The surface this nanobody covers on cytochrome B562, from Burkholderiaceae, is mostly helical. It takes in a stretch near the start of the chain, where methionines and a glutamine lie beside positive charges, then a short loop of serine and threonines, and a helical stretch near the end that is rich in arginine and lysine.

The target sequence: MKDMKRAMQGAMASTTMQALSNYVVRLERDVKQASYQPYRDDQPTYSEGMQTLQRELAQVDQAIRANDMATAKRTLRRINGTRKHYHDLLG

The starting nanobody: EVQLVESGGGLVQPGGSLTLSCAASGFTISDLAMAWYRQAPGKKRELVAGIFHDGSADYMDSVKGRFTISRDNAKNSVYLQMNSLRAEDTAVYYCATTYLDDDDMYDVWGQGTLVTVSS

Structure prediction before any mutation:
């Protein structure tokens, strides 16, 4: 998803919490839209991946509310690892 | 292979100006957010400024109004215009990006260029 890549890229380059939050909201919207898409080949694995991403994004939201840029960015890197893991599983 | 190469550092007096350049090779920056970091002796590396794919920019508070990040996608390059330099701006400045393809996410860093602000 090109927009998800741009949102992640923007978040990692953000120096202010305002800019970070704007890109995280965009990323959350993209994950939510993806979670509504049917995935006919392996729906349980797809659903597990989407739920995991949404939970991790909630952790980013917590870090943003705590004004903790370092934790927010560390969690965003973990989200990309989760995306890659489920991408590899779903083939 | 992918590289970022910074240039333009040097010795400058307080209140002076410098322009840093960062040339990318092996990949295209037009869809990427690009950033300048700095690391002063004995300190942690800190994010100074970011420029997003649409050209909008973000700055740390202590450099707002003094530094301007810009990009020239046709030259595959990013710049940092530094004005009203202060002693605390002395650092090695790094150009960086988080490169993201379909399968991998990794950071690309330049070698750094030294800026010394001293009378």
């Amino acid at each position: 998803m090109k927009d998800m890549k741009r949102a992640m890229q923007g978040a990692m380059a953000s120096t202010t919490m305002q800019a970070l939050s704007n890109y995280v909201v965009r990323l959350e919207r993209d994950v939510k839209q993806a979670s509504y898409q049917p995935y006919r080949d392996d729906q349980p694995t797809y659903s597990e991946g989407m739920q995991t991403l949404q939970r991790e994004l909630a952790q980013v939201d917590q870090a943003i509310r705590a004004n903790d840029m370092a934790t927010a960015k560390r969690t965003l890197r973990r989200i990309n690892g989760t995306r890659k893991h489920y991408h590899d599983l779903l083939g | 292979e992918v590289q970022l190469v910074e240039s333009g550092g040097g010795l400058v007096q307080p209140g002076g100006s410098l322009t840093l350049s960062c040339a990318a090779s092996g990949f295209t920056i037009s869809d990427l957010a690009m950033a300048w970091y700095r690391q002063a002796p004995g300190k942690k590396r800190e994010l100074v400024a970011g420029i997003f794919h649409d050209g909008s920019a973000d700055y740390m508070d202590s450099v707002k109004g003094r530094f301007t990040i810009s990009r020239d996608n046709a030259k595959n390059s990013v710049y940092l215009q530094m004005n009203s330099l202060r002693a605390e701006d002395t650092a090695v400045y790094y150009c960086a990006t988080t490169y993201l393809d379909d399968d991998d996410m990794y950071d690309v860093w330049g070698q750094g260029t030294l800026v010394t602000v001293s009378s």

All structures and effects described here are computed, with none measured by experiment. Residues are numbered sequentially along each chain, without an antibody numbering scheme.

## Tyrosine at 102, glutamine at 105

With tyrosine in place of Asp102 and glutamine in place of Met105, both in the CDR3 loop, the binder is predicted to bind far less avidly. Originally, Asp102 forms a salt bridge with the target's Lys5, while Met105 rests against the target's Met8, Met12, Arg77 and Asn80. The mutant cannot be placed reliably on the target, and neither mutation can be blamed alone. The starting design stays.

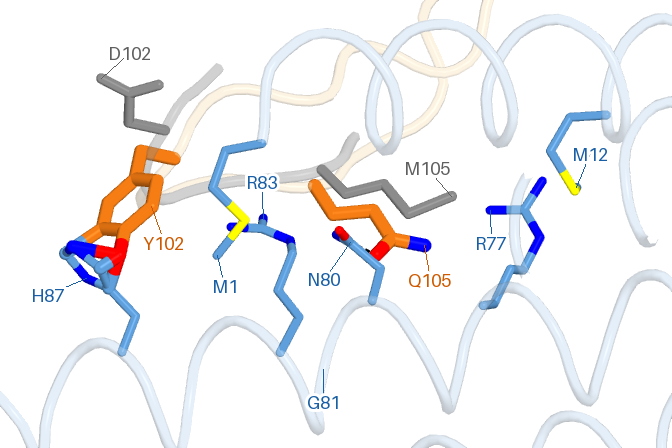
Tyrosine in place of Asp102 and glutamine in place of Met105, with old side chains gray, new ones orange, and target residues including Met12, Arg77 and Arg83 blue. These views use one predicted model apiece and draw its polar contacts as dashes; the text counts only contacts that most of the models share.

## Phenylalanine at 100

When CDR3 has phenylalanine in place of Leu100, predicted binding improves. Leucine touches the target's Lys5 and Met8, and the ring also reaches Gln9, probably covering the helix more fully. Nearby, the binder's Asp102 loses its salt bridge to Lys5, while its Asp103 gains one to the target's Arg83. This mutant becomes the best design so far.

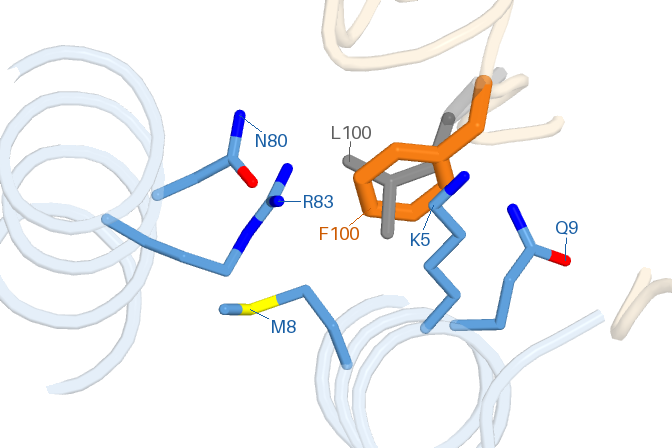
Phenylalanine in place of Leu100, with the target's Lys5, Met8 and Gln9.

## Glycine at 102

The expected outcome of glycine in place of Asp102 is a loss of binding. Both residues make a backbone hydrogen bond to the target's Lys5, so the contacts do not explain it. Glycine may leave CDR3 too flexible, or remove a useful negative charge near a positive surface. Aspartate stays.

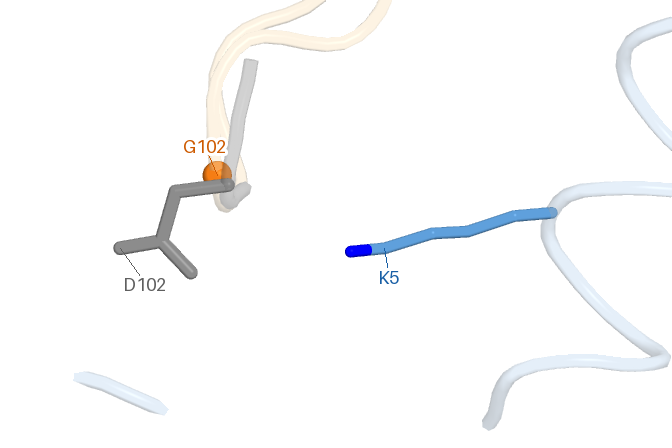
Glycine in place of Asp102, with the target's Lys5.

## Serine at 58

With serine in place of Asp58 in CDR2, the modelled binder holds the target far less avidly. Aspartate nestles against the target's Thr15 and Thr16, hydrogen bonding to their backbone and side chains. Serine is probably too short to replace that network, and no dependable bound structure emerges. The mutation is dropped.

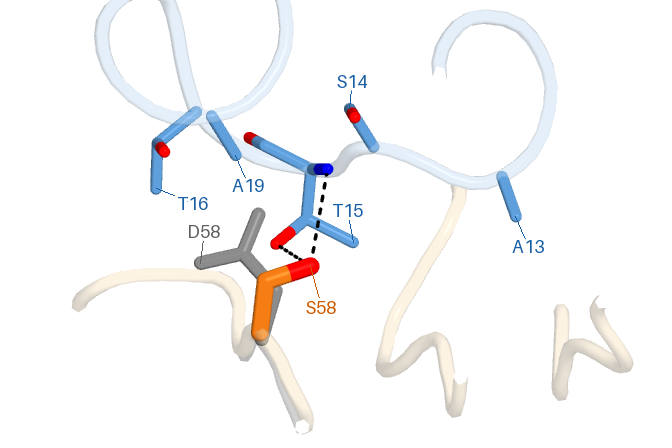
Serine in place of Asp58, with the target's Ser14, Thr15 and Thr16.

## Threonine at 59

As for threonine in place of Tyr59 in CDR2, computed binding suffers. The backbone hydrogen bond to the target's Thr15 survives, leaving no visible cause at the interface. Perhaps the ring supports the nanobody's own structure here. Tyrosine is kept.

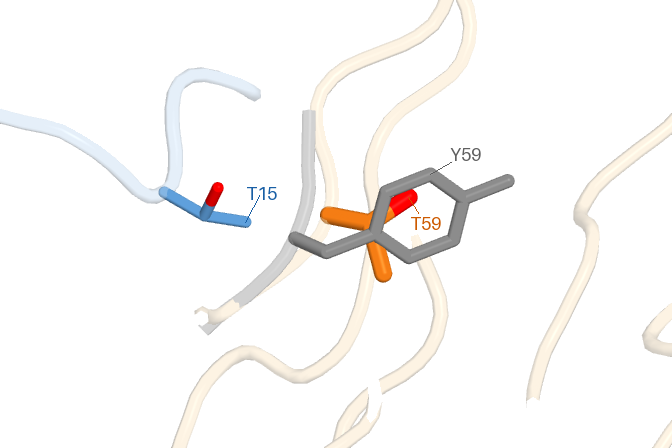
Threonine in place of Tyr59, with the target's Thr15.

## Tyrosine at 32

The outcome of tyrosine in place of Leu32, in CDR1, is a predicted gain in binding. Either side chain leans on the target's Gln9, but the binder's His53 now also touches that glutamine and hydrogen bonds to it, and its Met105 regains contact with the target's Met8. The benefit may therefore be indirect. Tyr32 joins Phe100 in the best design so far.

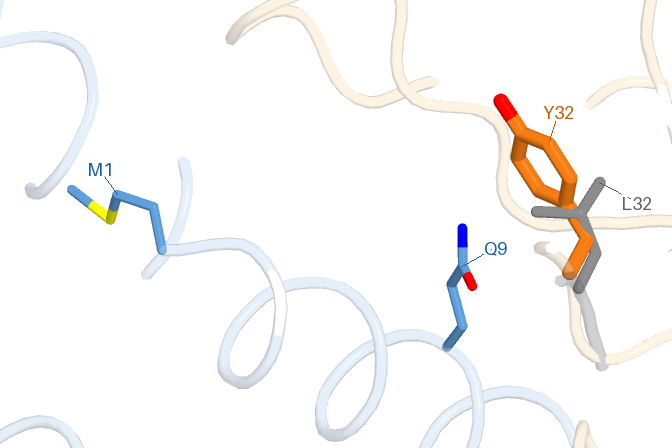
Tyrosine in place of Leu32, with the target's Met1 and Gln9.

## Tyrosine at 100

With tyrosine in place of Phe100, the binder is expected to bind much as before. The ring still lies against the target's Lys5 and Gln9, although both it and the binder's Met105 lose touch with Met8 on the target. The added hydroxyl seems tolerated without bringing an advantage, and phenylalanine stays.

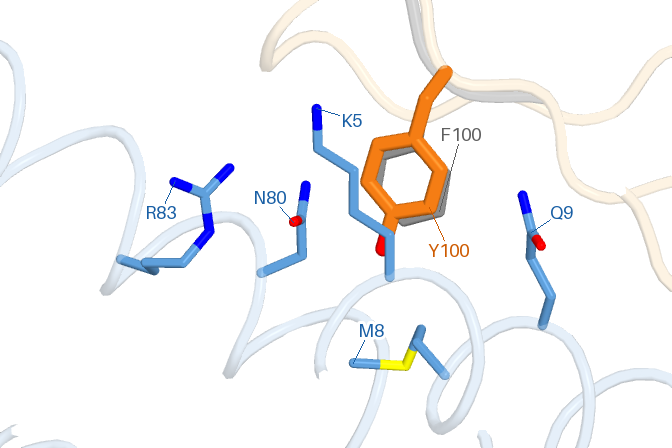
Tyrosine in place of Phe100, with the target's Lys5, Met8 and Gln9.

## Tyrosine at 52

When CDR2 carries tyrosine in place of Phe52, predicted binding suffers. Phenylalanine covers the target's Gly10, Ala13, Ser14 and Tyr23, where mostly small residues let a ring come close. Tyrosine loses the Ser14 contact, and the binder's His53 lets go of the target's Gln9, though its Ala33 gains a backbone hydrogen bond there. The patch may have little room for a hydroxyl. Phe52 is retained.

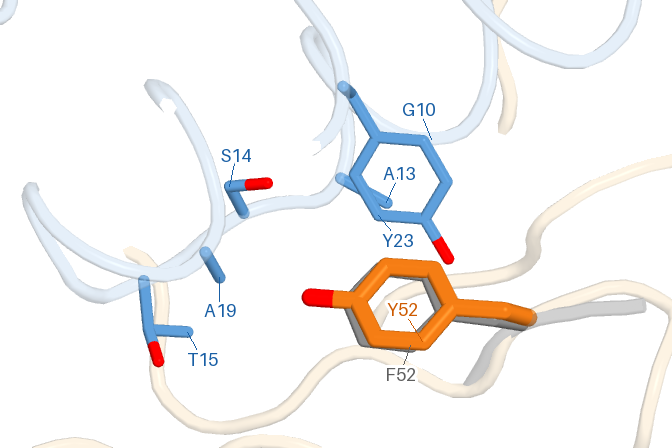
Tyrosine in place of Phe52, with the target's Gly10, Ala13, Ser14 and Tyr23.

## Leucine at 100

The computed result of leucine in place of Phe100 is a loss of binding. Leucine adds a backbone hydrogen bond to the target's Lys5 but no longer reaches Gln9, and the binder's Asp103 loses its links to the target's Asn80 and Arg83. The ring keeps its advantage with Tyr32 present, and so remains.

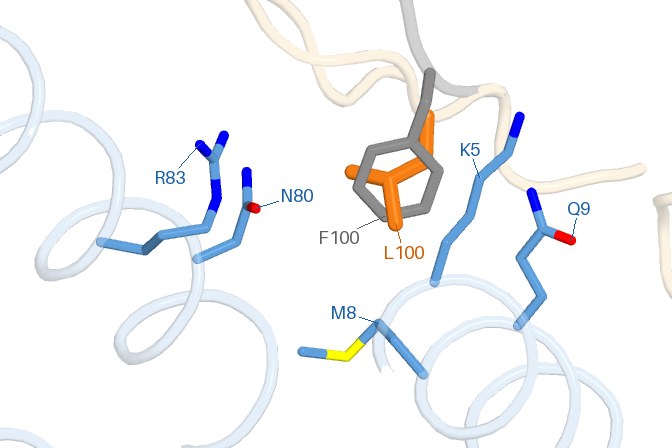
Leucine in place of Phe100, with the target's Lys5, Gln9, Asn80 and Arg83.

## Asparagine at 32, tyrosine at 103

With asparagine in place of Tyr32 and tyrosine in place of Asp103, the binder is predicted to bind more avidly. Asn32 hydrogen bonds to the target's Gln9, which tyrosine only rested against.

In CDR3, Asp103 has a salt bridge to the target's Arg83 and a hydrogen bond to its His87, but sits near the like charge of its Asp88. Tyrosine gives up those bonds and that repulsion, lying along the target's Arg83, Lys84 and His87 while keeping a backbone hydrogen bond to Asn80. Either mutation could account for the gain, and both enter the best design so far.

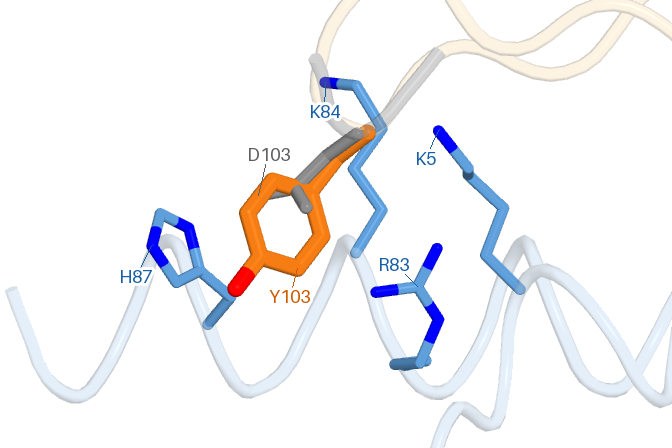
Tyrosine in place of Asp103, with the target's Arg83, Lys84 and His87.

## Tryptophan at 100

As for tryptophan in place of Phe100, modelled binding suffers badly. The larger ring keeps the target's Lys5 and Met8 but trades Gln9 for Arg83. The binder's Tyr103 shifts too, losing its bond to the target's Asn80 and picking up Asp88. Tryptophan may crowd the loop enough to outweigh these new contacts, and it is discarded.

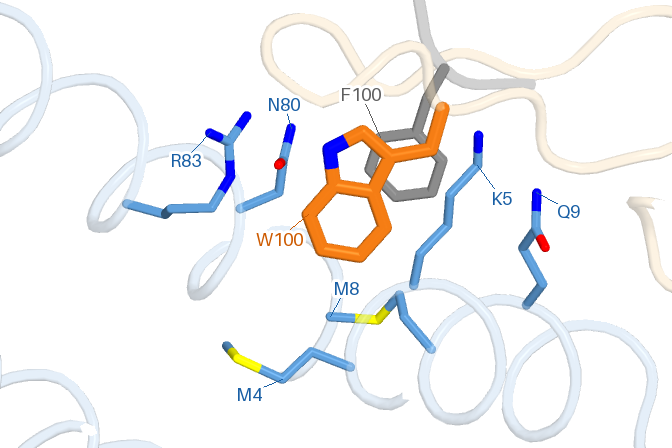
Tryptophan in place of Phe100, with the target's Lys5, Met8, Gln9 and Arg83.

## Glutamate at 104, tryptophan at 105

The outcome of glutamate in place of Asp104 and tryptophan in place of Met105 is a large predicted loss of binding. In CDR3, Asp104 pairs with the target's Lys84, and Met105 fits against the target's Met8, Arg77 and Asn80. The mutant has no convincing placement. A bulky ring may not fit where flexible methionine does, but glutamate could also be responsible. Neither is kept.

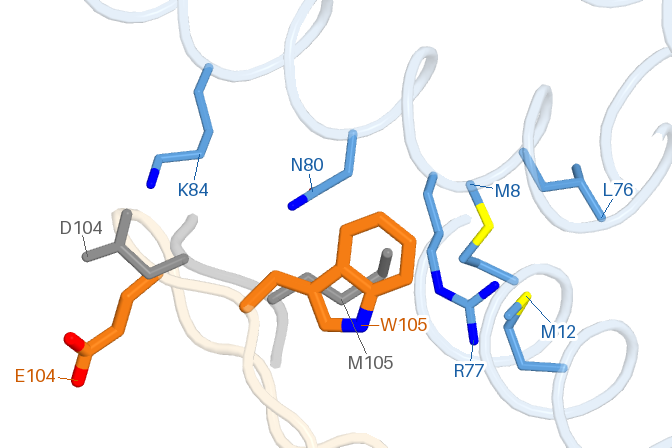
Glutamate in place of Asp104 and tryptophan in place of Met105, with the target's Met8, Arg77, Asn80 and Lys84.

## Threonine at 58, serine at 104

With threonine in place of Asp58 and serine in place of Asp104, the binder is expected to bind far less avidly. It sits differently on the target: Thr58 meets the target's His85 instead of Thr15 and Thr16, and Ser104 finds no lasting partner to replace the target's Lys84. The aspartates may help set the orientation, though their roles are not separated here. Both stay.

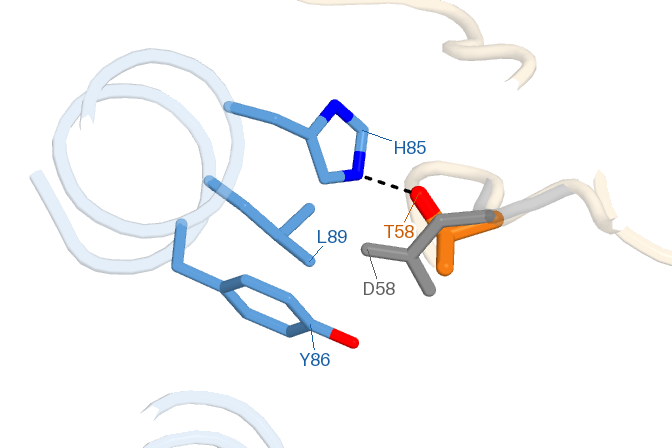
Threonine in place of Asp58, with the old binder laid onto the new pose beside the target's His85, Tyr86 and Leu89.

## Serine at 59

Given serine in place of Tyr59, predicted binding suffers. As with threonine, the backbone hydrogen bond to the target's Thr15 persists and the contacts offer no explanation. The two results suggest that a small hydroxyl side chain cannot stand in for tyrosine, which stays.

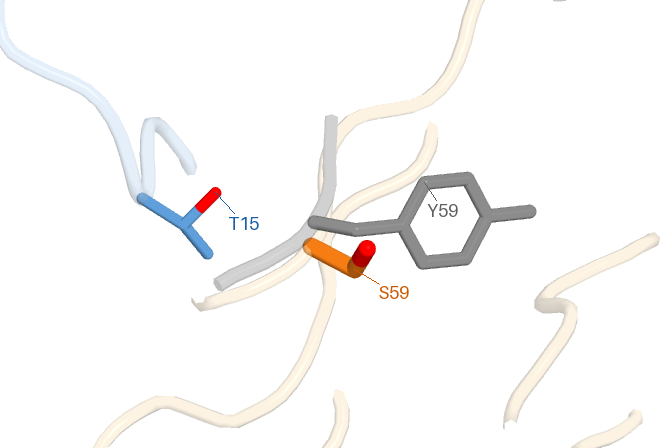
Serine in place of Tyr59, with the target's Thr15.

## Tryptophan at 107

The computed outcome of tryptophan in place of Asp107, in CDR3, is a steep loss of binding. A salt bridge to the target's Arg77 gives way to nonpolar contact with its Met12. That appears a poor exchange, though the added bulk may also matter. Aspartate is kept.

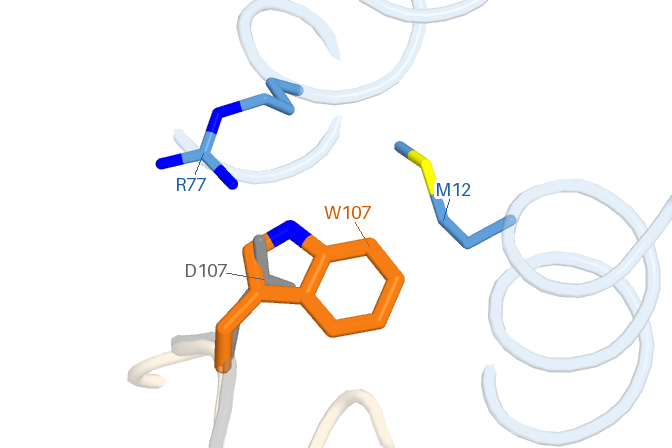
Tryptophan in place of Asp107, with the target's Met12 and Arg77.

## Asparagine at 53, leucine at 98

With asparagine in place of His53 in CDR2 and leucine in place of Thr98 in CDR3, the binder is predicted to bind less avidly. Leucine keeps threonine's contacts and adds packing against the target's Met8 and Gln9. But where histidine lies against the target's Arg6 and Gln9, asparagine only grazes Arg6, and the hydrogen bonds to Gln9 from binder positions 53 and 32 disappear. Those losses may outweigh the extra packing. Both mutations are dropped.

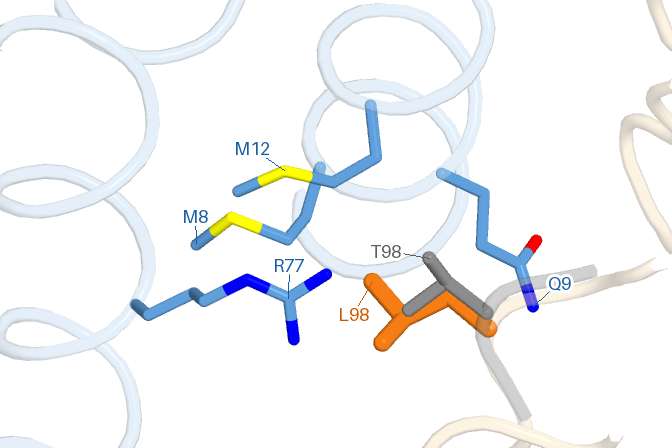
Leucine in place of Thr98, with the target's Met8, Gln9 and Met12.

## Tryptophan at 52

As for tryptophan in place of Phe52, expected binding suffers severely. Phenylalanine's seat on the target's Gly10, Ala13, Ser14 and Tyr23 gives way to a complex too uncertain to interpret. Together with the tyrosine result, this suggests that the patch takes nothing larger than phenylalanine, which remains.

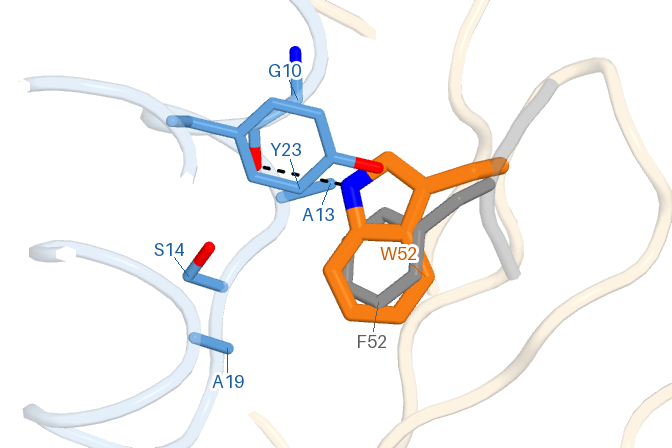
Tryptophan in place of Phe52, with the target's Gly10, Ala13, Ser14 and Tyr23.

## Leucine at 31 and 100

The outcome of leucine in place of both Asp31 and Phe100 is a large loss of modelled binding. Position 31, in CDR1, only brushes the target with either side chain, while Leu100 again misses the target's Gln9. Leu100 alone is unfavorable in an earlier design and probably contributes, but the contacts do not explain the size of this drop. Neither mutation is adopted.

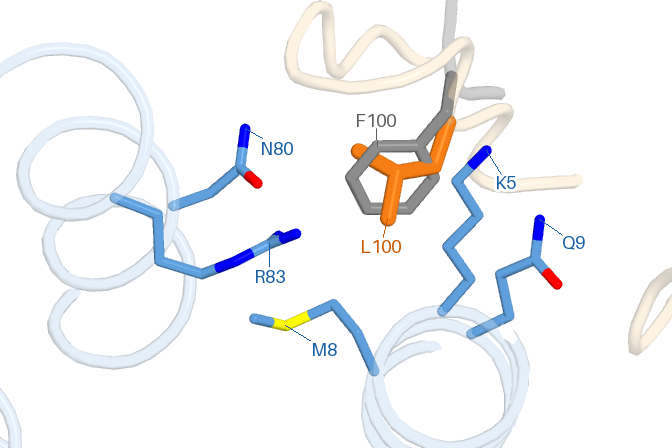
Leucine in place of Phe100, with the target's Lys5, Met8 and Gln9.

## What this target wants

The best design overall carries asparagine in place of Leu32, phenylalanine in place of Leu100 and tyrosine in place of Asp103. It is predicted to bind far better than the starting nanobody, with moderate confidence in the modelled interface.

Its sequence: EVQLVESGGGLVQPGGSLTLSCAASGFTISDNAMAWYRQAPGKKRELVAGIFHDGSADYMDSVKGRFTISRDNAKNSVYLQMNSLRAEDTAVYYCATTYFDDYDMYDVWGQGTLVTVSS

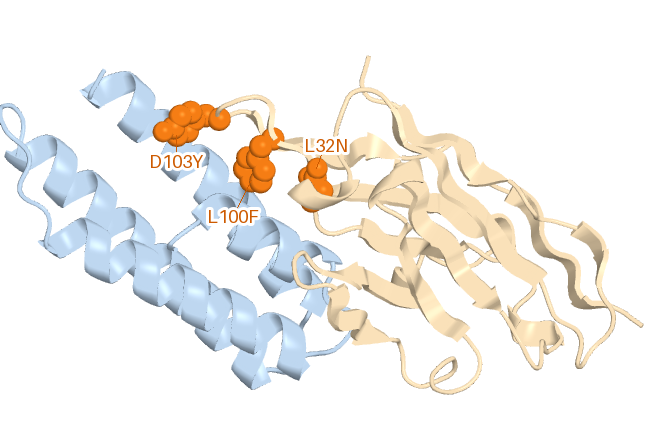
The whole final complex, with the target pale blue, the binder pale orange and side chains that differ from the start as orange spheres.

Along the target's first helix, the predictions favor rings of a particular size. Binder position 52 does best with phenylalanine, and position 100 with phenylalanine or tyrosine. They also favor hydrogen-bonding partners around the target's Gln9, supplied by the binder's Asn32, His53 and the backbone of Thr98.

At the target's threonine loop, the favored binder residue is Asp58, with Tyr59 beside it. Against the positive helix, the binder's Asp104 and Asp107 pair with the target's Lys84 and Arg77, while its Met105 and Tyr103 provide uncharged packing. The evidence for Asn32 and for positions 53, 98 and 103 to 105 is less direct, since it comes from paired mutations.

The predictions argue against tryptophan at 52, 100 or 107, serine at 58, small polar residues at 59 and glycine at 102. On this surface they favor closely fitting rings and well-placed polar partners over added bulk.